Side chains at the interface between a nanobody and a polyketide cyclase

An aspartate on a helix of the target, a polyketide cyclase, is the most distinctive residue of this site. The nanobody's CDR2 loop gathers around it, offering hydrogen bonds from both backbone and side chain. All structures and binding outcomes described here are computed predictions, and none comes from an experiment.

The target sequence is: MTTNRRTIAATPGEVWDVLADGWLYPLWVVGATRIRDVDDDWPTKGSRIHHSVGAWPVMIDDHTRVLDVVPGRSLTLRARAWPMGEADVVLRLSDVGVETEVTIEEEVVSGPGTLIPSPVTALSLKWRNVETLRRLAFVVEGRRGTPS

The starting nanobody is: EVQLVESGGGLVQPGGSLRLSCAASGFTFGLYYMSWVRQAPGKGLEWIGRIAPYTGTDYNPSLKSLVTISRDNSKNTLYLQMNSLRAEDTATYYCARLIPRGLDSSGTVEGEPKYWGQGTTVTVSS

A model of the two together, with the target as the first chain:
């Protein structure tokens, strides 16, 4: 279990609106490559983002699925943690005054990554998720300045 | 079974204002992007604007000064406020659930409307 936190200069609704558009996933999720499709009902429970990861000669089609959702507050995903396998990811949004604290909790749940010692896996995920949250902040803050 | 029912249409004088409502049922309204689209008699569909689940709106630039889209997720209702109405705004107005498809080059939400209401007719006439 790895936990990362970042405060984003936006309301929880502004952050959520980015999460609700699955086609924005590769802009902020480190390791996401190509979106093939997003289910029409994203981010309802059970809905998926369909993405591809590959370099010749190995091409992997995969998906990220919503395990649980609390609108405007949390999103729980089963995601590909390439090359480690699959991971459970919990995103939580907390209103902290004029900003939002975004928390990512992540744990590898299947695949080769389950054989790696927990401190190594935790450090790897923690490092990646620092960048993921930085990218999310850029996307959210960029959208606040776009429509006027 | 997704249902969208528009209301609030009718006859309005030029320069007048009108507020349309769209009642949603059969899905968790607060999770979805929504849109308003219109069709003037004998014309094609024209996008009015789009709204994110909570706060973000994007408008057709030709209509931006005349319209405001809002929503109340607690009432499962989408709204379209129209001001300074003109005869060319005579149309059937539809709400639709929008499937977002990311952003265009100007940073505006792209999307594909799906699940349409039957529409409400607005006539702007003296």
């Amino acid at each position: 279990m790895t936990t990362n936190r970042r405060t984003i200069a936006a309301t929880p609704g502004e952050v959520w609106d980015v999460l609700a558009d699955g086609w924005l996933y590769p802009l902020w999720v480190v390791g996401a490559t190509r979106i093939r499709d997003v289910d029409d009902d994203w981010p309802t429970k059970g809905s998926r983002i369909h993405h591809s990861v590959g370099a010749w000669p190995v091409m992997i089609d995969d998906h990220t699925r919503v395990l649980d959702v609390v609108p405007g507050r949390s999103l729980t995903l089963r995601a590909r943690a390439w090359p480690m396998g699959e991971a459970d990811v919990v995103l939580r949004l907390s209103d902290v005054g004029v900003e939002t604290e975004v928390t990512i909790e992540e744990e590898v749940v299947s695949g080769p990554g389950t054989l790696i010692p927990s401190p190594v896996t935790a450090l790897s995920l923690k490092w990646r998720n620092v960048e993921t949250l930085r990218r999310l902040a850029f996307v959210v803050e960029g959208r606040r300045g776009t429509p006027s | 079974e997704v249902q969208l029912v528009e209301s609030g249409g009718g006859l309005v004088q030029p320069g007048g204002s009108l507020r349309l409502s769209c009642a949603a049922s059969g899905f968790t309204f607060g999770l979805y992007y929504m849109s308003w689209v219109r069709q003037a008699p004998g014309k094609g569909l024209e996008w009015i604007g789009r709204i994110a689940p909570y706060t973000g709106t994007d408008y057709n630039p030709s209509l931006k000064s005349l319209v405001t889209i809002s929503r109340d997720n607690s009432k499962n209702t989408l709204y379209l406020q129209m001001n300074s109405l003109r005869a060319e705004d005579t149309a059937t107005y539809y709400c639709a659930r929008l499937i977002p498809r990311g952003l265009d080059s100007s940073g505006t939400v792209e999307g594909e409307p799906k699940y349409w209401g039957q529409g409400t007719t607005v006539t702007v006439s003296s």

Residues are numbered sequentially along each chain, without an antibody numbering scheme, which makes that aspartate target D17. Binder CDR1 lies against target D41, T44 and P71, while CDR3 reaches target D21, W23, L24, D40 and R143. Every mutation is in the binder. Each variant is made from the current lead and compared with it, beginning with the starting design.

Y32D, in CDR1, gives a far poorer predicted binder. The tyrosine rests against target D41 and T44, whereas the aspartate variant cannot be placed on the target with confidence. A likely cause is repulsion, since the new carboxylate would sit near target D40 and D41.

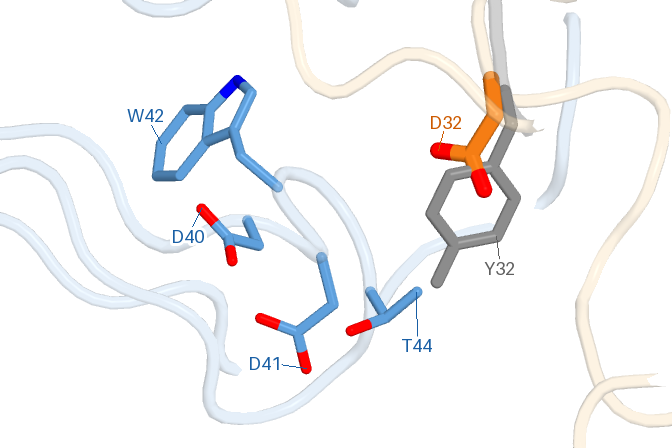
Y32D is laid onto the earlier design's pose, with the old side chain in gray, the new one in orange and target D40, D41, W42 and T44 in blue. Dashes in these pictures mark polar contacts in a single prediction; the description keeps to bonds found in a majority of the models.

T57W, in CDR2, is predicted to be tolerated. The threonine has no stable partner, and the tryptophan reaches target R143. Binder Y33 gains a hydrogen bond to that arginine and binder T55 meets target E14, but binder P53 leaves target A20 and binder G56 loses its bond to target D17. The gains and losses seem to cancel, and the mutation is not kept.

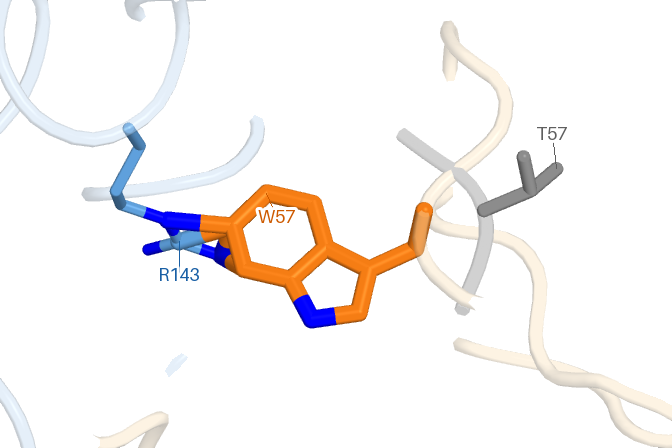
T57W is shown with target R143.

With G107K, in CDR3, predicted binding is essentially unchanged. The glycine only grazes target T146, and the lysine finds no lasting contact. Binder L31 gains target V69, while binder L103 leaves target L24 and R143, and binder R50 approaches the like charge of that arginine. The starting design remains the current lead.

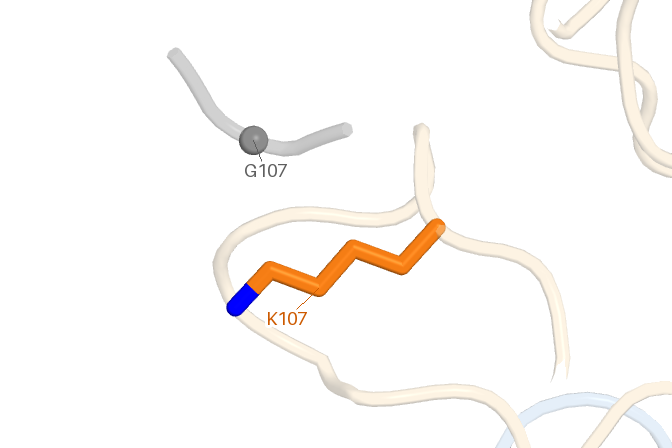
G107K is shown with the old binder laid onto the new pose and no target residue close enough to draw.

R101Y, also in CDR3, is predicted to be severely damaging. The arginine lies against target W23, and with tyrosine no reliable binding arrangement emerges. A long, positively charged side chain suits the electron-rich ring of tryptophan, and a rigid, neutral phenol may be unable to play that part.

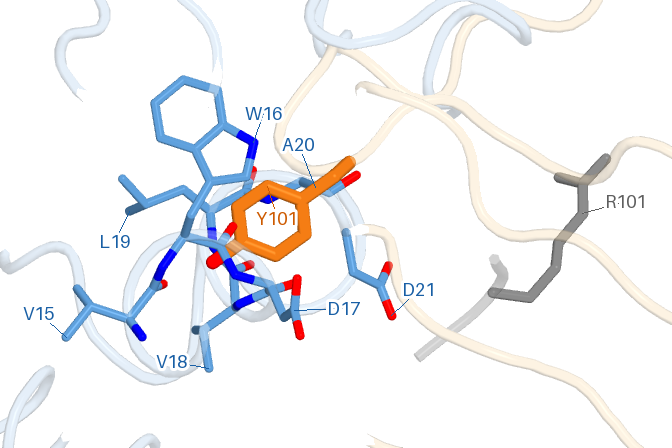
R101Y is laid onto the earlier design's pose beside target residues V15 through D21.

Y32L makes a better predicted binder and becomes the current lead. Leucine keeps the tyrosine's contact with target D41 and gives up target T44. Next door, binder L31 now touches target W16 and V69, and binder R97 bonds to the backbone of target D40. The smaller side chain plausibly lets the loops settle closer, without the charge that aspartate brings to this acidic patch.

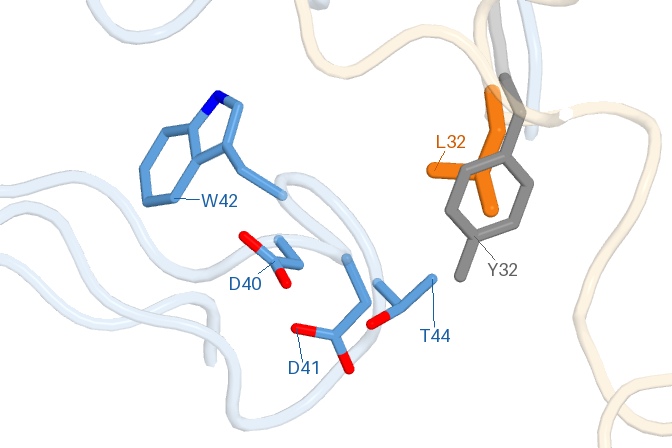
Y32L is shown with target D40, D41, W42 and T44.

P53R, in CDR2, yields a much poorer predicted binder. The proline sits against target A20, and the arginine variant has no dependable placement. Proline is compact and restricts the backbone, so a long, charged replacement could both crowd the target helix and loosen the loop around target D17.

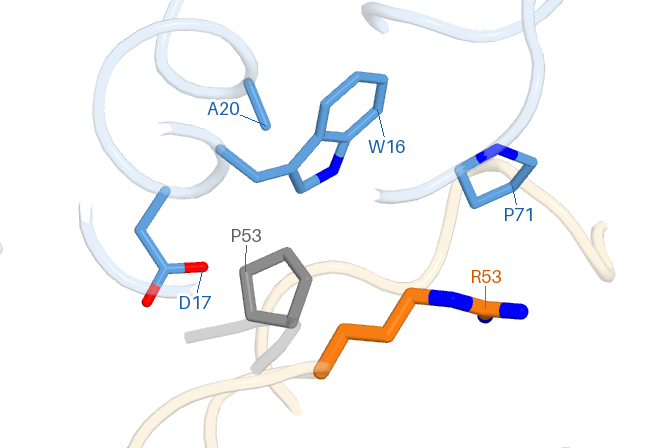
P53R is shown with target W16, D17, A20 and P71.

The CDR1 mutation Y33W is predicted to be damaging. Tyrosine hydrogen bonds to the backbone of target D17 and fits against target A20 and D21. Tryptophan lacks the hydroxyl and merely brushes target D17, A20 and R143. Binder P53 also loses target A20, and binder G56 its bond to target D17. New contacts from binder T55 to target E14 and from the binder P100 backbone to target W23 apparently fail to compensate.

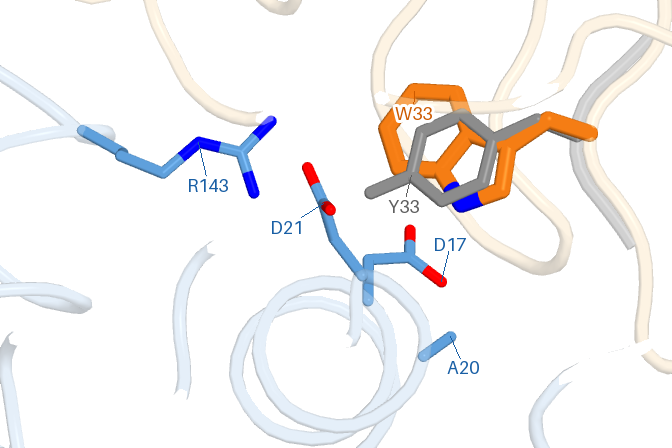
Y33W is shown with target D17, A20, D21 and R143.

T57K is predicted to be advantageous, and it joins Y32L in the current lead. Where threonine has no steady contact, lysine just skims target S148, and binder T55 gains target E14. These contacts explain little. A positive charge may complement the generally acidic site, as neutral tryptophan cannot, but no salt bridge appears.

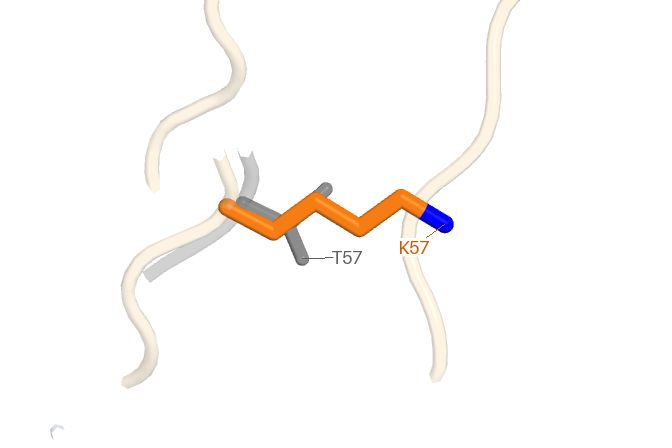
T57K is shown with no target residue near enough to draw.

Y54M, in CDR2, gives a better predicted binder and is carried forward. Both side chains lie against target G13, W16 and G72, and the backbone bond to target D17 persists. Methionine gives up the tyrosine's hydrogen bonds to the backbone of target P71 and G72, and instead nestles against that proline. Binder L31 loses target W16, and binder T55 loses target E14. A flexible, nonpolar chain seems to fit this hollow well enough to outweigh the losses.

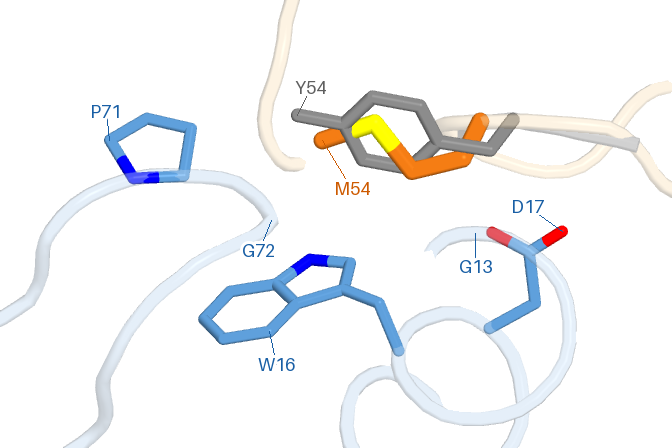
Y54M is shown with target G13, W16, D17, P71 and G72.

The CDR1 variant L31I is a poorer predicted binder. Leucine touches target T44, V69 and P71. Isoleucine keeps these and adds target W16 and P43, and binder P53 also reaches target W16. The contacts do not account for the result, though branching next to the backbone might strain the loop.

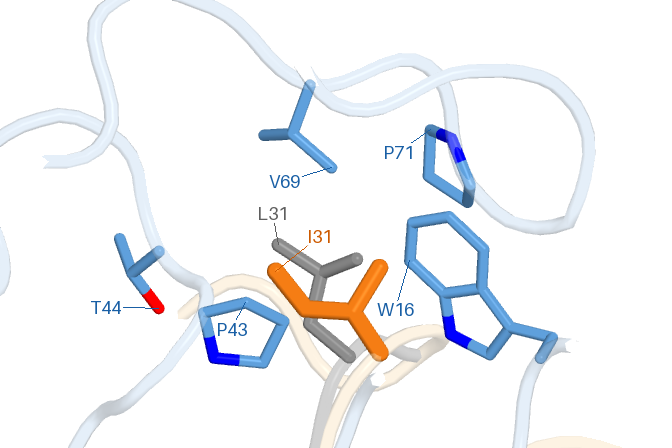
L31I is shown with target W16, P43, T44, V69 and P71.

V109Q, in CDR3, is predicted to be neutral. Valine scarcely reaches target R143, whereas glutamine hydrogen bonds to it and to target D21. Binder L103 meanwhile loses target L24. Polar groups must give up bonds to water in order to pair with each other, which may explain the lack of net gain. The current lead keeps valine.

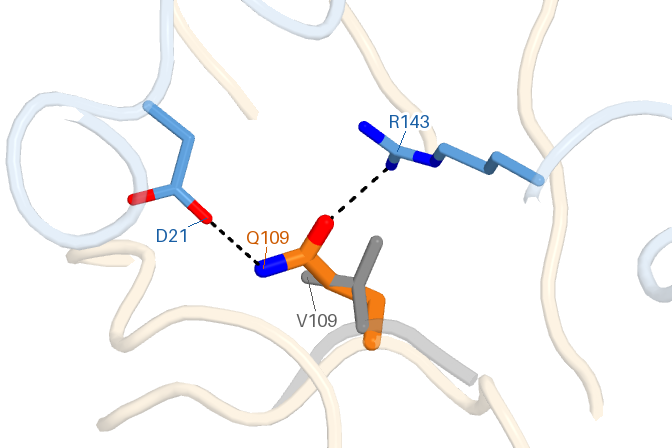
V109Q is shown with target D21 and R143.

At the same position, V109Y is predicted to be damaging. The light touch on target R143 disappears, and the ring finds no stable partner. Binder R50 comes close to that arginine, so repulsion may contribute, although the same approach is tolerated in G107K.

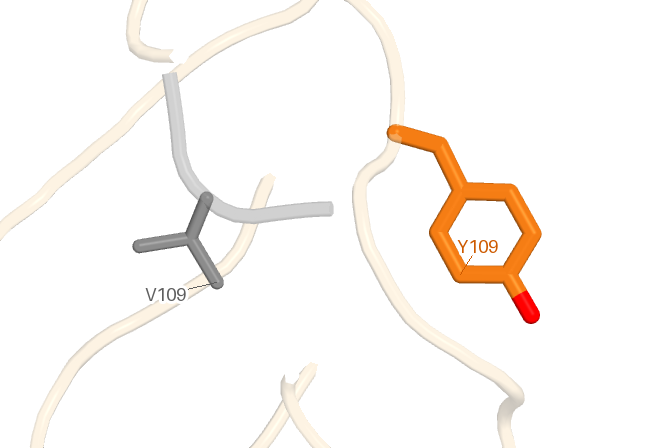
V109Y is shown with the old binder laid onto the new pose and no target residue within drawing range.

L31M produces a poorer predicted binder. Methionine retains the leucine's contacts with target T44, V69 and P71 and adds target P43. Elsewhere, binder M54 trades packing against target G72 for target D17, and binder Y115 loses a hydrogen bond to target D40. Taken with L31I, this suggests that leucine's particular shape matters more than touching extra residues.

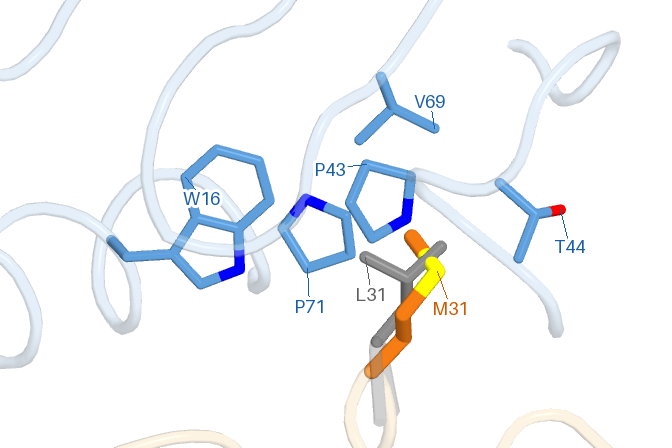
L31M is shown with target W16, P43, T44, V69 and P71.

For P53K, the predicted effect is severely damaging. The proline that rests on target A20 is gone, and the complex has no convincing arrangement. Lysine thus behaves like arginine here. Both add length and charge while removing the ring, so these variants cannot tell us which change is responsible.

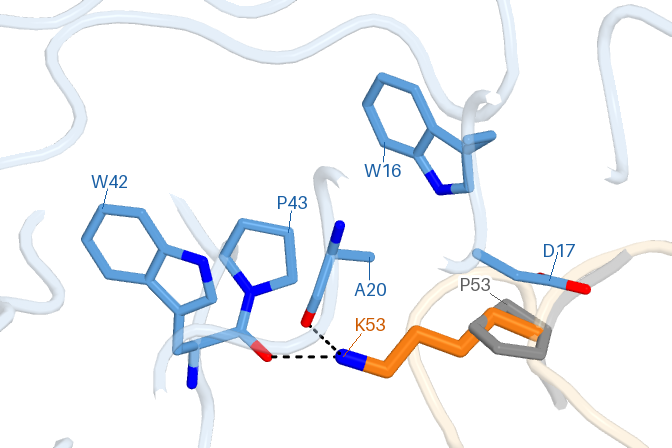
P53K is shown with target W16, D17, A20, W42 and P43.

M54N is a far poorer predicted binder than the current lead. Asparagine keeps target G13 and the backbone bond to target D17, and even adds a side-chain bond to that aspartate. However, it loses the methionine's contacts with target W16, P71 and G72, and binder T55 slips off target G13. The short, polar side chain probably leaves empty a hollow that methionine and tyrosine both occupy.

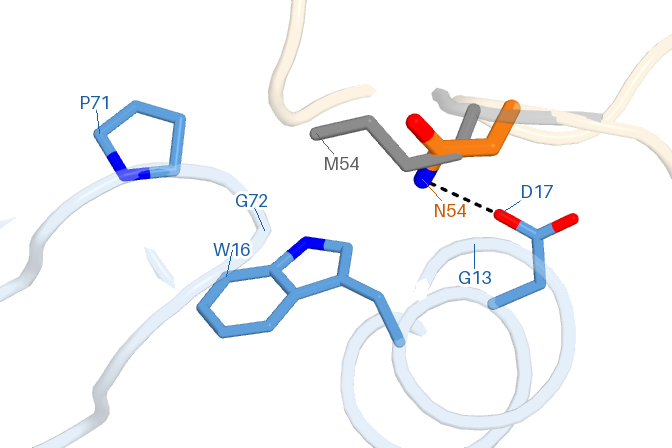
M54N is shown with target G13, W16, D17, P71 and G72.

R101W is predicted to be damaging. The arginine's contact with target W23 goes, and tryptophan makes no steady one of its own. Binder M54, T55 and R97 lose their respective contacts with target G72, G13 and D40. In exchange, binder Y33 bonds to target R143, and binder R50 forms a salt bridge with target D21 while nearing that same positive arginine. The bulky ring appears to disturb the fit well beyond its own position.

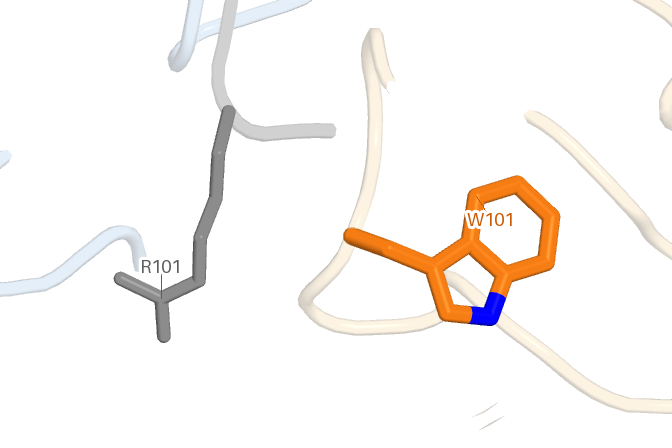
R101W is shown with the old binder laid onto the new pose and no target residue close enough to draw.

R101I gives a poorer predicted binder. Isoleucine does not hold target W23 as arginine does, and binder L103 comes away from target L24. Hydrophobic character alone seems insufficient, perhaps because this branched side chain lacks both reach and charge.

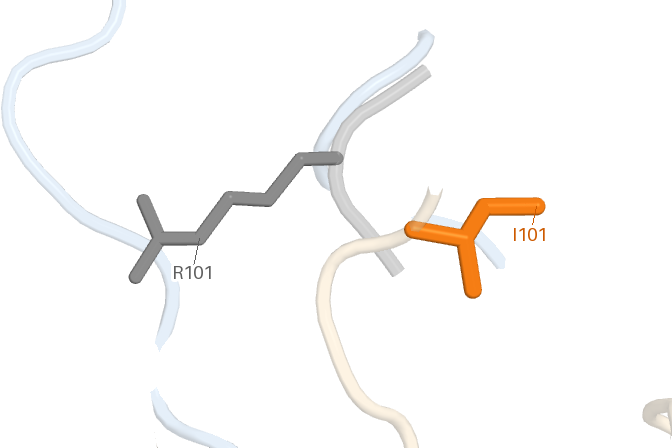
R101I is shown with the old binder laid onto the new pose and no target residue near enough to include.

R101K is predicted to be tolerated, leaving binding about level, and the current lead keeps arginine. Lysine rests against target W23 just as arginine does. Of the replacements tried here, it alone preserves that contact, which supports the inference that a long, flexible cation suits this ring.

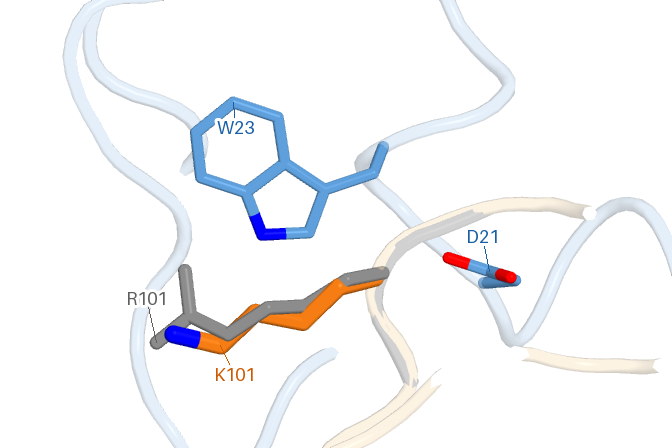
R101K is shown with target D21 and W23.

The best design overall is Y32L+Y54M+T57K, a far better predicted binder than the starting nanobody, with a confidently modelled interface.

Its sequence is: EVQLVESGGGLVQPGGSLRLSCAASGFTFGLLYMSWVRQAPGKGLEWIGRIAPMTGKDYNPSLKSLVTISRDNSKNTLYLQMNSLRAEDTATYYCARLIPRGLDSSGTVEGEPKYWGQGTTVTVSS

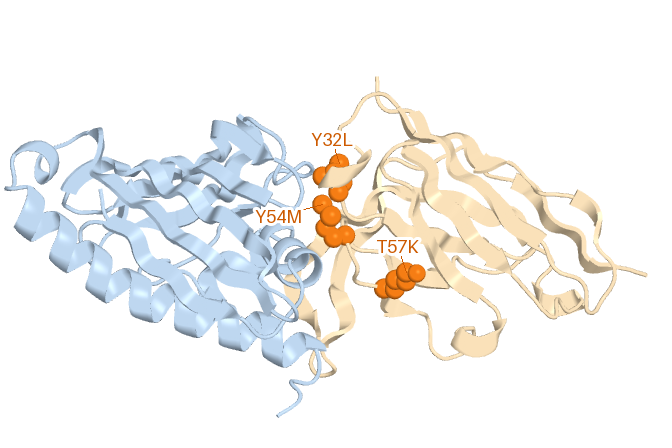
The whole final complex is shown with the target in pale blue, the binder in pale orange and the side chains of Y32L+Y54M+T57K as orange spheres.

The predictions favor a binder that surrounds target D17, using the backbone of binder residues 54 to 56 and the hydroxyls of binder T55 and Y33, with binder P53 against target A20. Binder position 54 needs enough nonpolar bulk to reach target W16, P71 and G72, and methionine does best among the residues tried. In CDR1, leucine is preferred at both 31 and 32. In CDR3, position 101 calls for arginine or lysine against target W23. Binder R97, K114 and Y115 engage target D40, and binder P100 and G102 meet target D21, though no variant tests these positions. At the rim, lysine is favored at binder position 57, while the changes tried at 107 and 109 bring no gain.

The predictions argue against an acid at binder position 32, a long cation at 53, a short polar residue at 54, tryptophan at 33, tyrosine at 109, and aromatic or branched replacements at 101. They favor keeping side chains that fit the target's shape and charge over simply adding contacts or hydrogen bonds.